# Fitting a minibinder to a Shewanella DUF4402 protein

How can a helical protein grip a surface that mixes exposed hydrophobic side chains with hydroxyl groups and charges? Covering nonpolar atoms is favorable, but polar groups that lose their water need new partners. This is the problem posed by a patch of strands and loops on a DUF4402 domain-containing protein from Shewanella. All structures and changes in binding described here are predicted, not measured.

Target sequence: MKLFFGLATAIAQAHFNLVVPLSIEQTKPIEMGDIYNIANIHCELTAQGSQGEGCASSNTSLGKLMLKGNETEQVLITVTPVTNNSVFFTPIFDNGKQSLSVSLSSTATEISIGGAITVTESANLGPQSISYLIEVNYQ

Starting binder, 88 residues: SKMDREYAMARKMLRDGVGSGHVALAQVKNFAEVFGLKALLEDPEYNRVYDEIDRLADQGKEGTEEYKAAFRRLADILEKYVEAKLRQ

A model of the two together, with the target as the first chain:
Amino acid sequence: MKLFFGLATAIAQAHFNLVVPLSIEQTKPIEMGDIYNIANIHCELTAQGSQGEGCASSNTSLGKLMLKGNETEQVLITVTPVTNNSVFFTPIFDNGKQSLSVSLSSTATEISIGGAITVTESANLGPQSISYLIEVNYQ
Amino acid sequence: SKMDREYAMARKMLRDGVGSGHVALAQVKNFAEVFGLKALLEDPEYNRVYDEIDRLADQGKEGTEEYKAAFRRLADILEKYVEAKLRQ
């Protein structure tokens, strides 16, 4: 009696797309300068400079972000307001808004960023910092 | 509470017209997200007024009566949802 085992084999395919990971980092913080500690006073820093009654000094500078990823791809950068005991802080791109679409270059893409402060009733005096979240996504 | 303080500031900002229009809109949207006002974010009248303010700010019409009226309308809508939230 012969016992036959059938051997079946197949070659199949997997498809995939390798992409460059998105990365973003701050290379220069937003320097809002001196702000008067008066409840509800407001100061905005943009590419046009500082504006608002709360802006006490002109020792200001825009922040800088460096974005890397696939050359020629479109990326959406989004920032959101944050609060602490002293201020409401809202980051602002050069378009005056909290989102910006950019085309990536072959090297790093530099983004300028400003912001707005409104002072709370519970604000502390002196030098302070606040952290804000930056989100990036391919479009 | 933290919600009460942040609402008071948002309400004052909208009714007094403090800051740029895009900043004010961003702060209201963030307030709604942080305090779970999902019904506000889905309200068609809120979204219509939000987009109207956004357009007016883009057109450089900050400070006009049309702009101020839109902000007062937005403040009224926000107040409705905040009061409903506080009754829970």

Every mutation is in the binder, and each variant is built from and compared with the parent, the best design so far.

## Helix 1, the adjoining loop and helix 2

Binder Glu6 rests on target Phe88, and binder Val18 on target His42. Is binding impaired by E6Y+V18E?

Yes, severely, according to the prediction. No reliable bound structure emerges, so contacts cannot show which mutation is responsible.

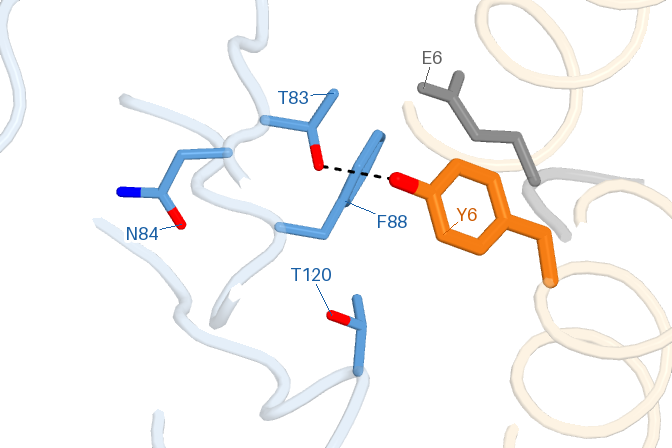
E6Y, with the old side chain gray, the new one orange, and target Thr83, Asn84, Phe88 and Thr120 blue. Here and below, any dashes link polar atoms that lie close in one sampled model; some don't hold up in repeat predictions, and the text doesn't count them.

Binder His22 lies against target Gly96 and Lys97. Is H22D expected to increase affinity?

No; a large decrease is expected, and the binder's placement becomes uncertain. An acid beside lysine looks attractive, but aspartate probably cannot replace the packing of the histidine ring.

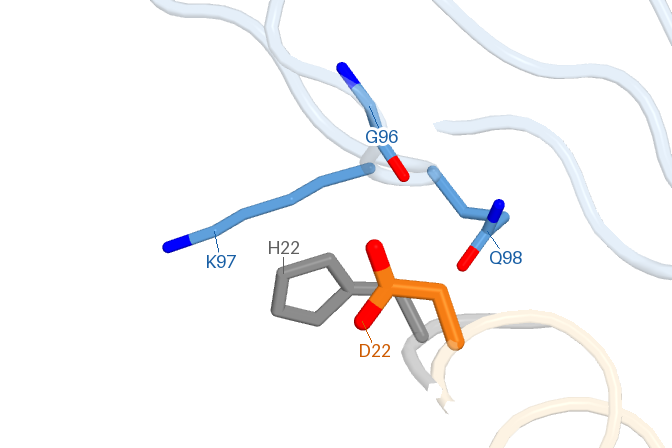
H22D laid onto the parent's pose, beside target Gly96, Lys97 and Gln98.

Binder Glu6 touches target Phe88, Gly19 grazes target His42 and Glu44, and His22 meets target Gly96 and Lys97. True or false: E6M+G19T+H22T changes binding very little.

False; predicted binding deteriorates sharply, leaving no dependable complex. Loss of the His22 ring may again matter, though either companion mutation could contribute.

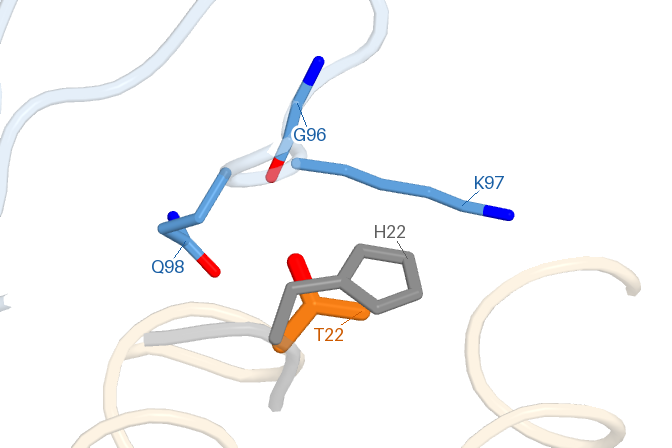
H22T laid onto the parent's pose, near target Gly96, Lys97 and Gln98.

Binder His22 packs against target Gly96 and Lys97, and binder Asp58 forms a salt bridge with that lysine. Does H22E+D58W gain or lose affinity, and why?

It loses much of its predicted affinity. There is no trustworthy structure to inspect, but removing both the ring and the acid that meet Lys97 is a plausible cause.

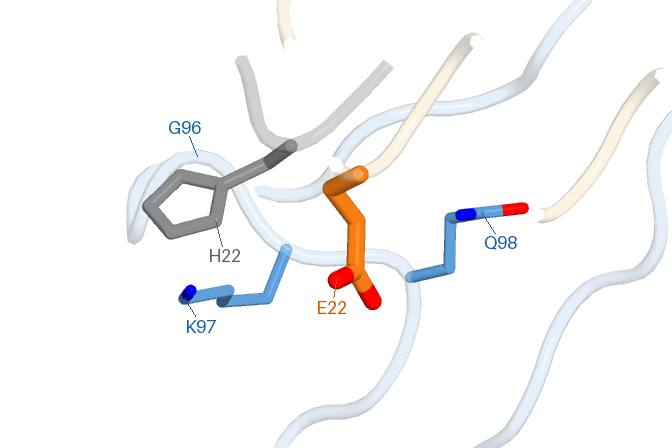
H22E with target Gly96, Lys97 and Gln98.

Binder Ser20 hydrogen-bonds to target Glu44 through both backbone and side chain, while binder Asn30 touches target Pro81. Is binding better after S20K+N30V, or not?

It is predicted to be far worse, with no settled position on the target. Lysine complements the glutamate's charge but probably cannot reproduce serine's short-range geometry. The effect of valine cannot be separated.

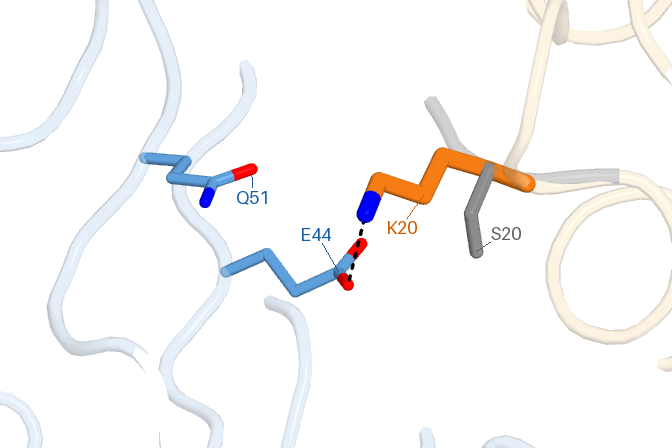
S20K with target Glu44 and Gln51.

## Helix 4, away from the contact surface

Binder Pro44 has no lasting contact with the target. Is binding impaired by P44E?

Not at all; predicted binding is enhanced, and this variant becomes the parent. The new glutamate has no steady target partner either, so contacts do not explain the gain. Replacing proline may favor helix 4.

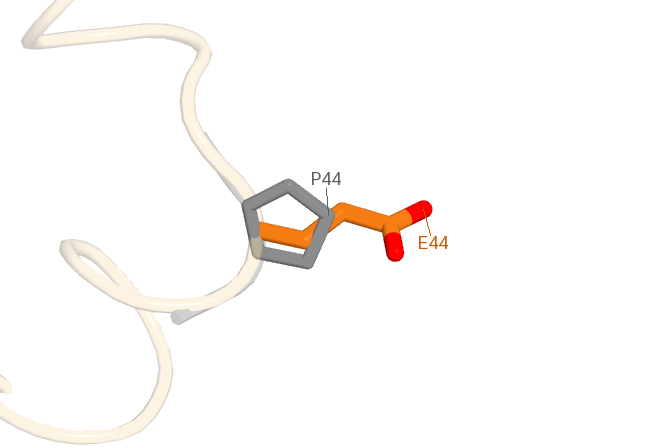
P44E, with no target residue close enough to draw.

## Around target Phe88 and the neighboring strands

Binder Glu6 now touches target Thr83 and Phe88, Gln27 meets target Phe88 and hydrogen-bonds to target Thr90, and Asn30 touches target Pro81. Is E6S+Q27M+N30S expected to increase affinity?

No; a decrease is expected. Binder Ser6 disengages, and Met27 keeps the Phe88 contact without the hydrogen bond. These losses apparently outweigh binder Ser30 reaching Phe88 as well as Pro81, and a new salt bridge from binder Arg5 to target Glu121.

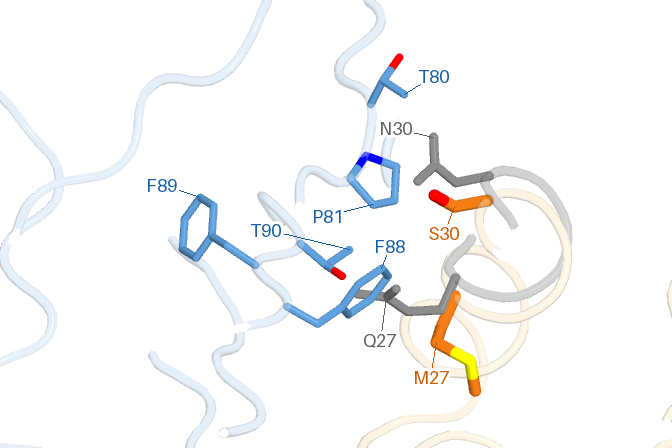
Q27M+N30S with target Pro81, Phe88 and Thr90.

Binder Met9 nestles among target Phe88, Thr118 and Thr120, and binder Ser20 hydrogen-bonds to target Glu44. True or false: M9E+S20T changes binding very little.

False; modelled binding deteriorates greatly, and no convincing complex forms. Glutamate may bury a charge where methionine supplies nonpolar surface, and threonine's extra methyl may crowd the loop.

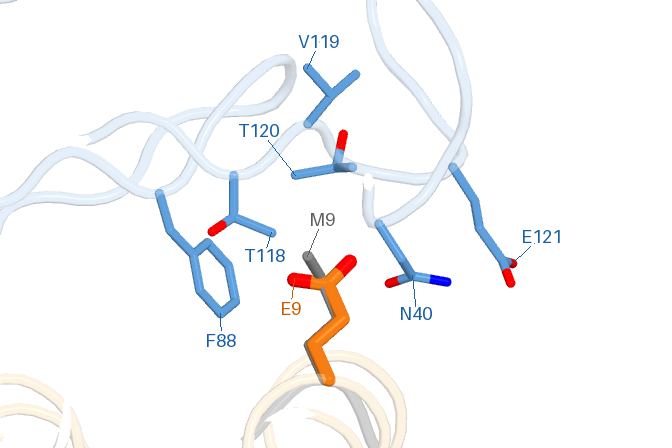
M9E laid onto the parent's pose, among target Phe88, Thr118 and Thr120.

Binder Met9 spans target Phe88, Thr118 and Thr120, whereas Gly19 only brushes target His42 and Glu44. Does M9V+G19R gain or lose affinity, and why?

It loses heavily in the prediction, with the bound arrangement unresolved. Valine may lack methionine's reach, or the loop may need glycine's flexibility.

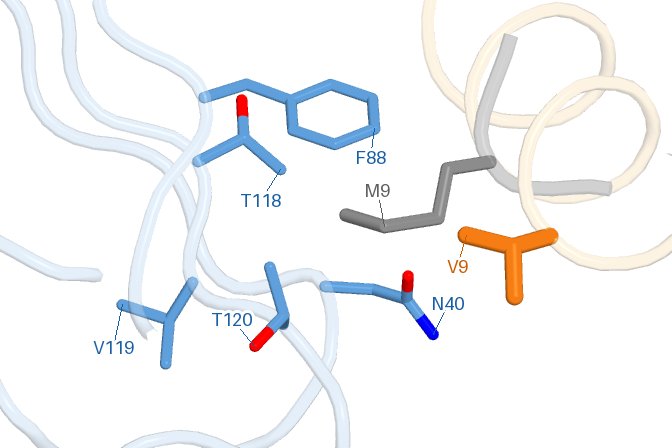
M9V laid onto the parent's pose, near target Phe88, Thr118 and Thr120.

Binder Ala8 makes no persistent target contact. Is binding better after A8K, or not?

Not better; predicted binding is about the same, and the parent stays. Lysine also finds no partner, which probably explains the tolerance.

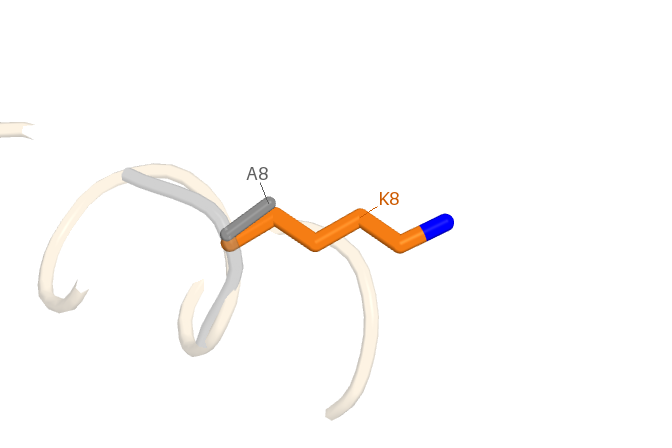
A8K, with no target residue near enough to show.

Binder Glu6 lies on target Thr83 and Phe88, and binder Met13 skims target His42 and Thr118. Is binding impaired by E6I+M13F?

Yes, predicted binding is badly impaired, and the binder cannot be reliably placed. Branched isoleucine or rigid phenylalanine might disturb how helix 1 sits.

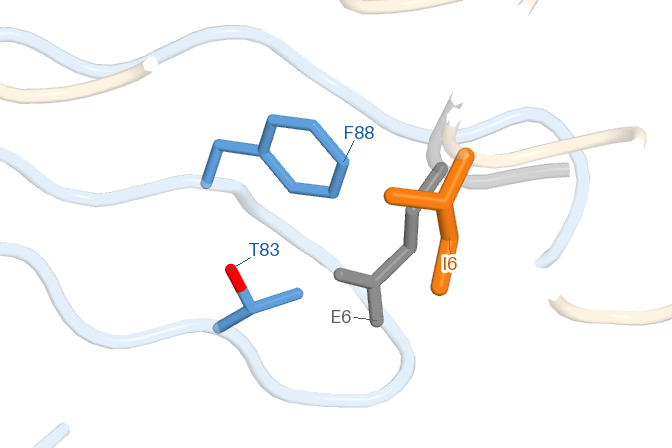
E6I laid onto the parent's pose, beside target Thr83 and Phe88.

Binder Lys12 touches target Asn40, Val18 touches target His42, and Gln27 engages target Phe88 and Thr90. Is K12G+V18M+Q27A expected to increase affinity?

No; a steep decrease is expected, without a credible bound structure. Glycine and alanine remove contacting side chains, and glycine may also loosen helix 1, but no single cause is isolated.

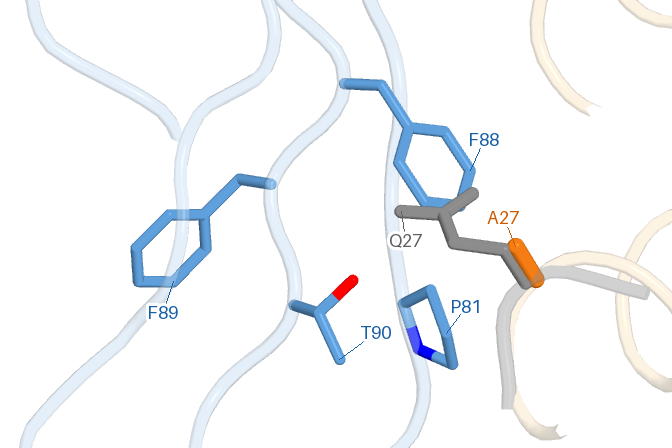
Q27A with target Pro81, Phe88 and Thr90.

Binder Val23 fits against target Thr90, Ile92 and Ala116, Gln27 meets target Phe88 and Thr90, and Asp54 just reaches target Lys97. True or false: V23Y+Q27Y+D54W changes binding very little.

False; computed binding deteriorates drastically, and the complex is ill defined. One possibility is that tyrosine overfills the space suited to Val23.

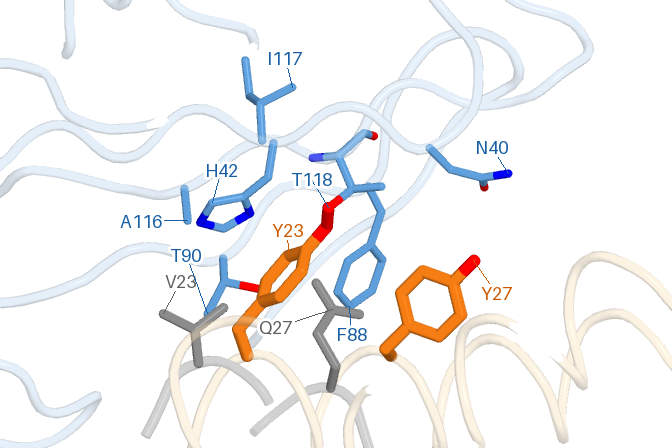
V23Y+Q27Y with target His42, Phe88, Thr90, Ala116 and Thr118.

Binder Glu6 contacts target Thr83 and Phe88, Lys12 contacts target Asn40, and Ala26 sits against target Pro81 and Gln98. Does E6W+K12L+A26L gain or lose affinity, and why?

Predicted affinity falls a long way, and no clear binding mode remains. Added bulk at position 6 or 26 could hold the helices off the surface.

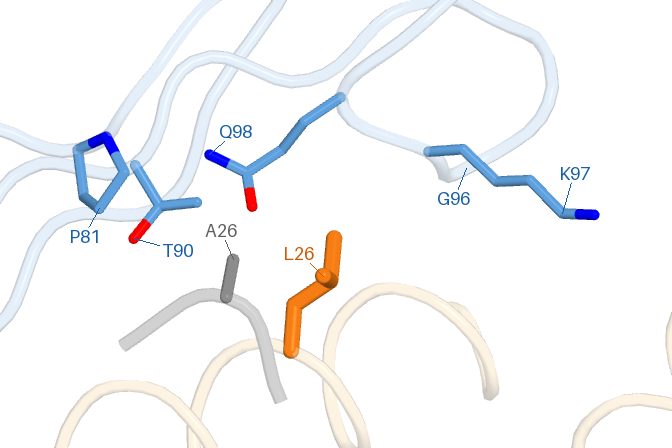
A26L with target Pro81, Thr90 and Gln98.

Binder Gln27 leans on target Phe88 and hydrogen-bonds to target Thr90, while Asn30 meets target Pro81. Is binding better after Q27Y+N30H, or not?

Far better, in the prediction, and this variant becomes the parent. Both new rings contact target Phe88, with Tyr27 also reaching target Thr118 and His30 target Thr83.

Helix 1 changes partners too. Binder Glu6 trades Phe88 for target Thr120, Met9 leaves Phe88 and Thr120 and picks up target Asn40, and Lys2 forms a salt bridge with target Glu121. Aromatic packing plausibly repays the lost hydrogen bond, although neither mutation can be credited alone. The earlier failure of a variant containing Q27Y probably reflects its different companions.

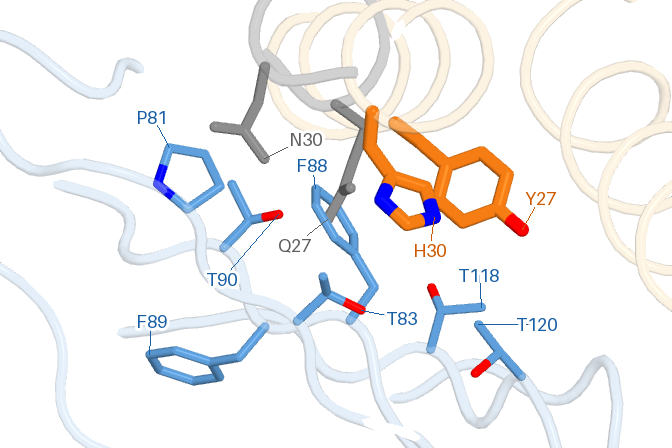
Q27Y+N30H with target Thr83, Phe88, Thr90 and Thr118.

## Helix 1 beside target Asn40, Thr120 and Glu121

Binder Glu6 now rests on target Thr120, while binder Tyr50 and Leu86 have no steady target contacts. Is binding impaired by E6Y+Y50F+L86K?

Not at all; predicted binding is enhanced, and all three mutations pass into the parent. Binder Tyr6 keeps the Thr120 contact and hydrogen-bonds to target Glu121, and binder Arg5 gains a backbone hydrogen bond to target Asn40. Binder Phe50 and Lys86 remain unengaged, though they may help indirectly.

A hydrogen-bond donor probably suits Glu121 better than another acid does. E6Y also appears in the unsuccessful first variant, but there it comes with V18E and a different parent.

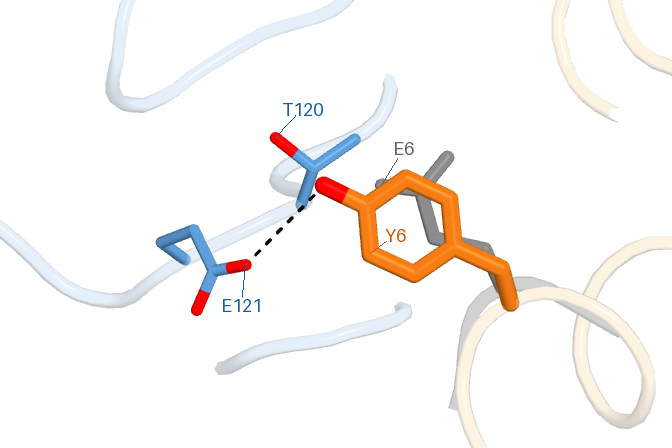
E6Y with target Thr120 and Glu121.

Binder Arg5 hydrogen-bonds to target Asn40 and the backbone of target Thr120, and pairs with target Glu121. Binder Met9 covers target Asn40, His42 and Thr118. Is R5A+M9G expected to increase affinity?

No; a large decrease is expected. Ala5 and Gly9 only graze target Asn40, and binder Met13 loses its packing against target His42. Helix 1 has probably lost both polar and nonpolar anchors.

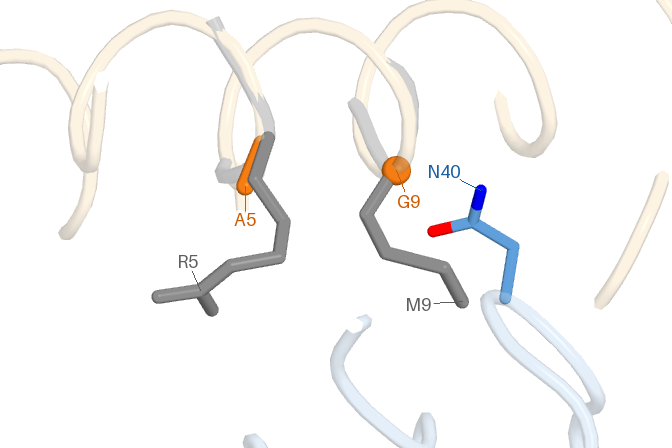
R5A+M9G near target Asn40, with the parent laid onto the variant's pose.

## The whole interface

The best design carries E6Y+Q27Y+N30H+P44E+Y50F+L86K. Its interface is confidently modelled, and it is predicted to bind far better than the start.

Final sequence: SKMDRYYAMARKMLRDGVGSGHVALAYVKHFAEVFGLKALLEDEEYNRVFDEIDRLADQGKEGTEEYKAAFRRLADILEKYVEAKKRQ

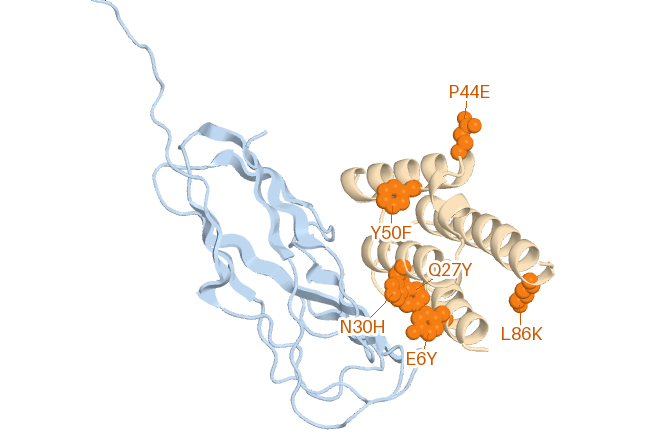
The final complex, with the target pale blue, the binder pale orange and side chains that differ from the start as orange spheres.

The predictions favor aromatic rings at binder positions 27 and 30 against target Phe88, with small Ala26 alongside. Compact Val23 covers target Thr90, Ile92 and Ala116, while the binder's nonpolar Met9, Met13 and Val18 gather around target His42.

Around this packing, the favored design matches polar groups. Binder Lys2, Arg5 and Tyr6 offer positive charges or hydrogen-bond donors to target Glu121. Binder Lys12 bonds to the backbone of target Asn40, and Ser20 to target Glu44, while binder His22, Asp54 and Asp58 surround target Lys97.

The predictions argue against replacing binder His22, most directly with aspartate. Less certainly, because the mutations come in combinations, they discourage shortening or charging Met9, removing Arg5, replacing Gly19 or Ser20, and enlarging Val23 or Ala26.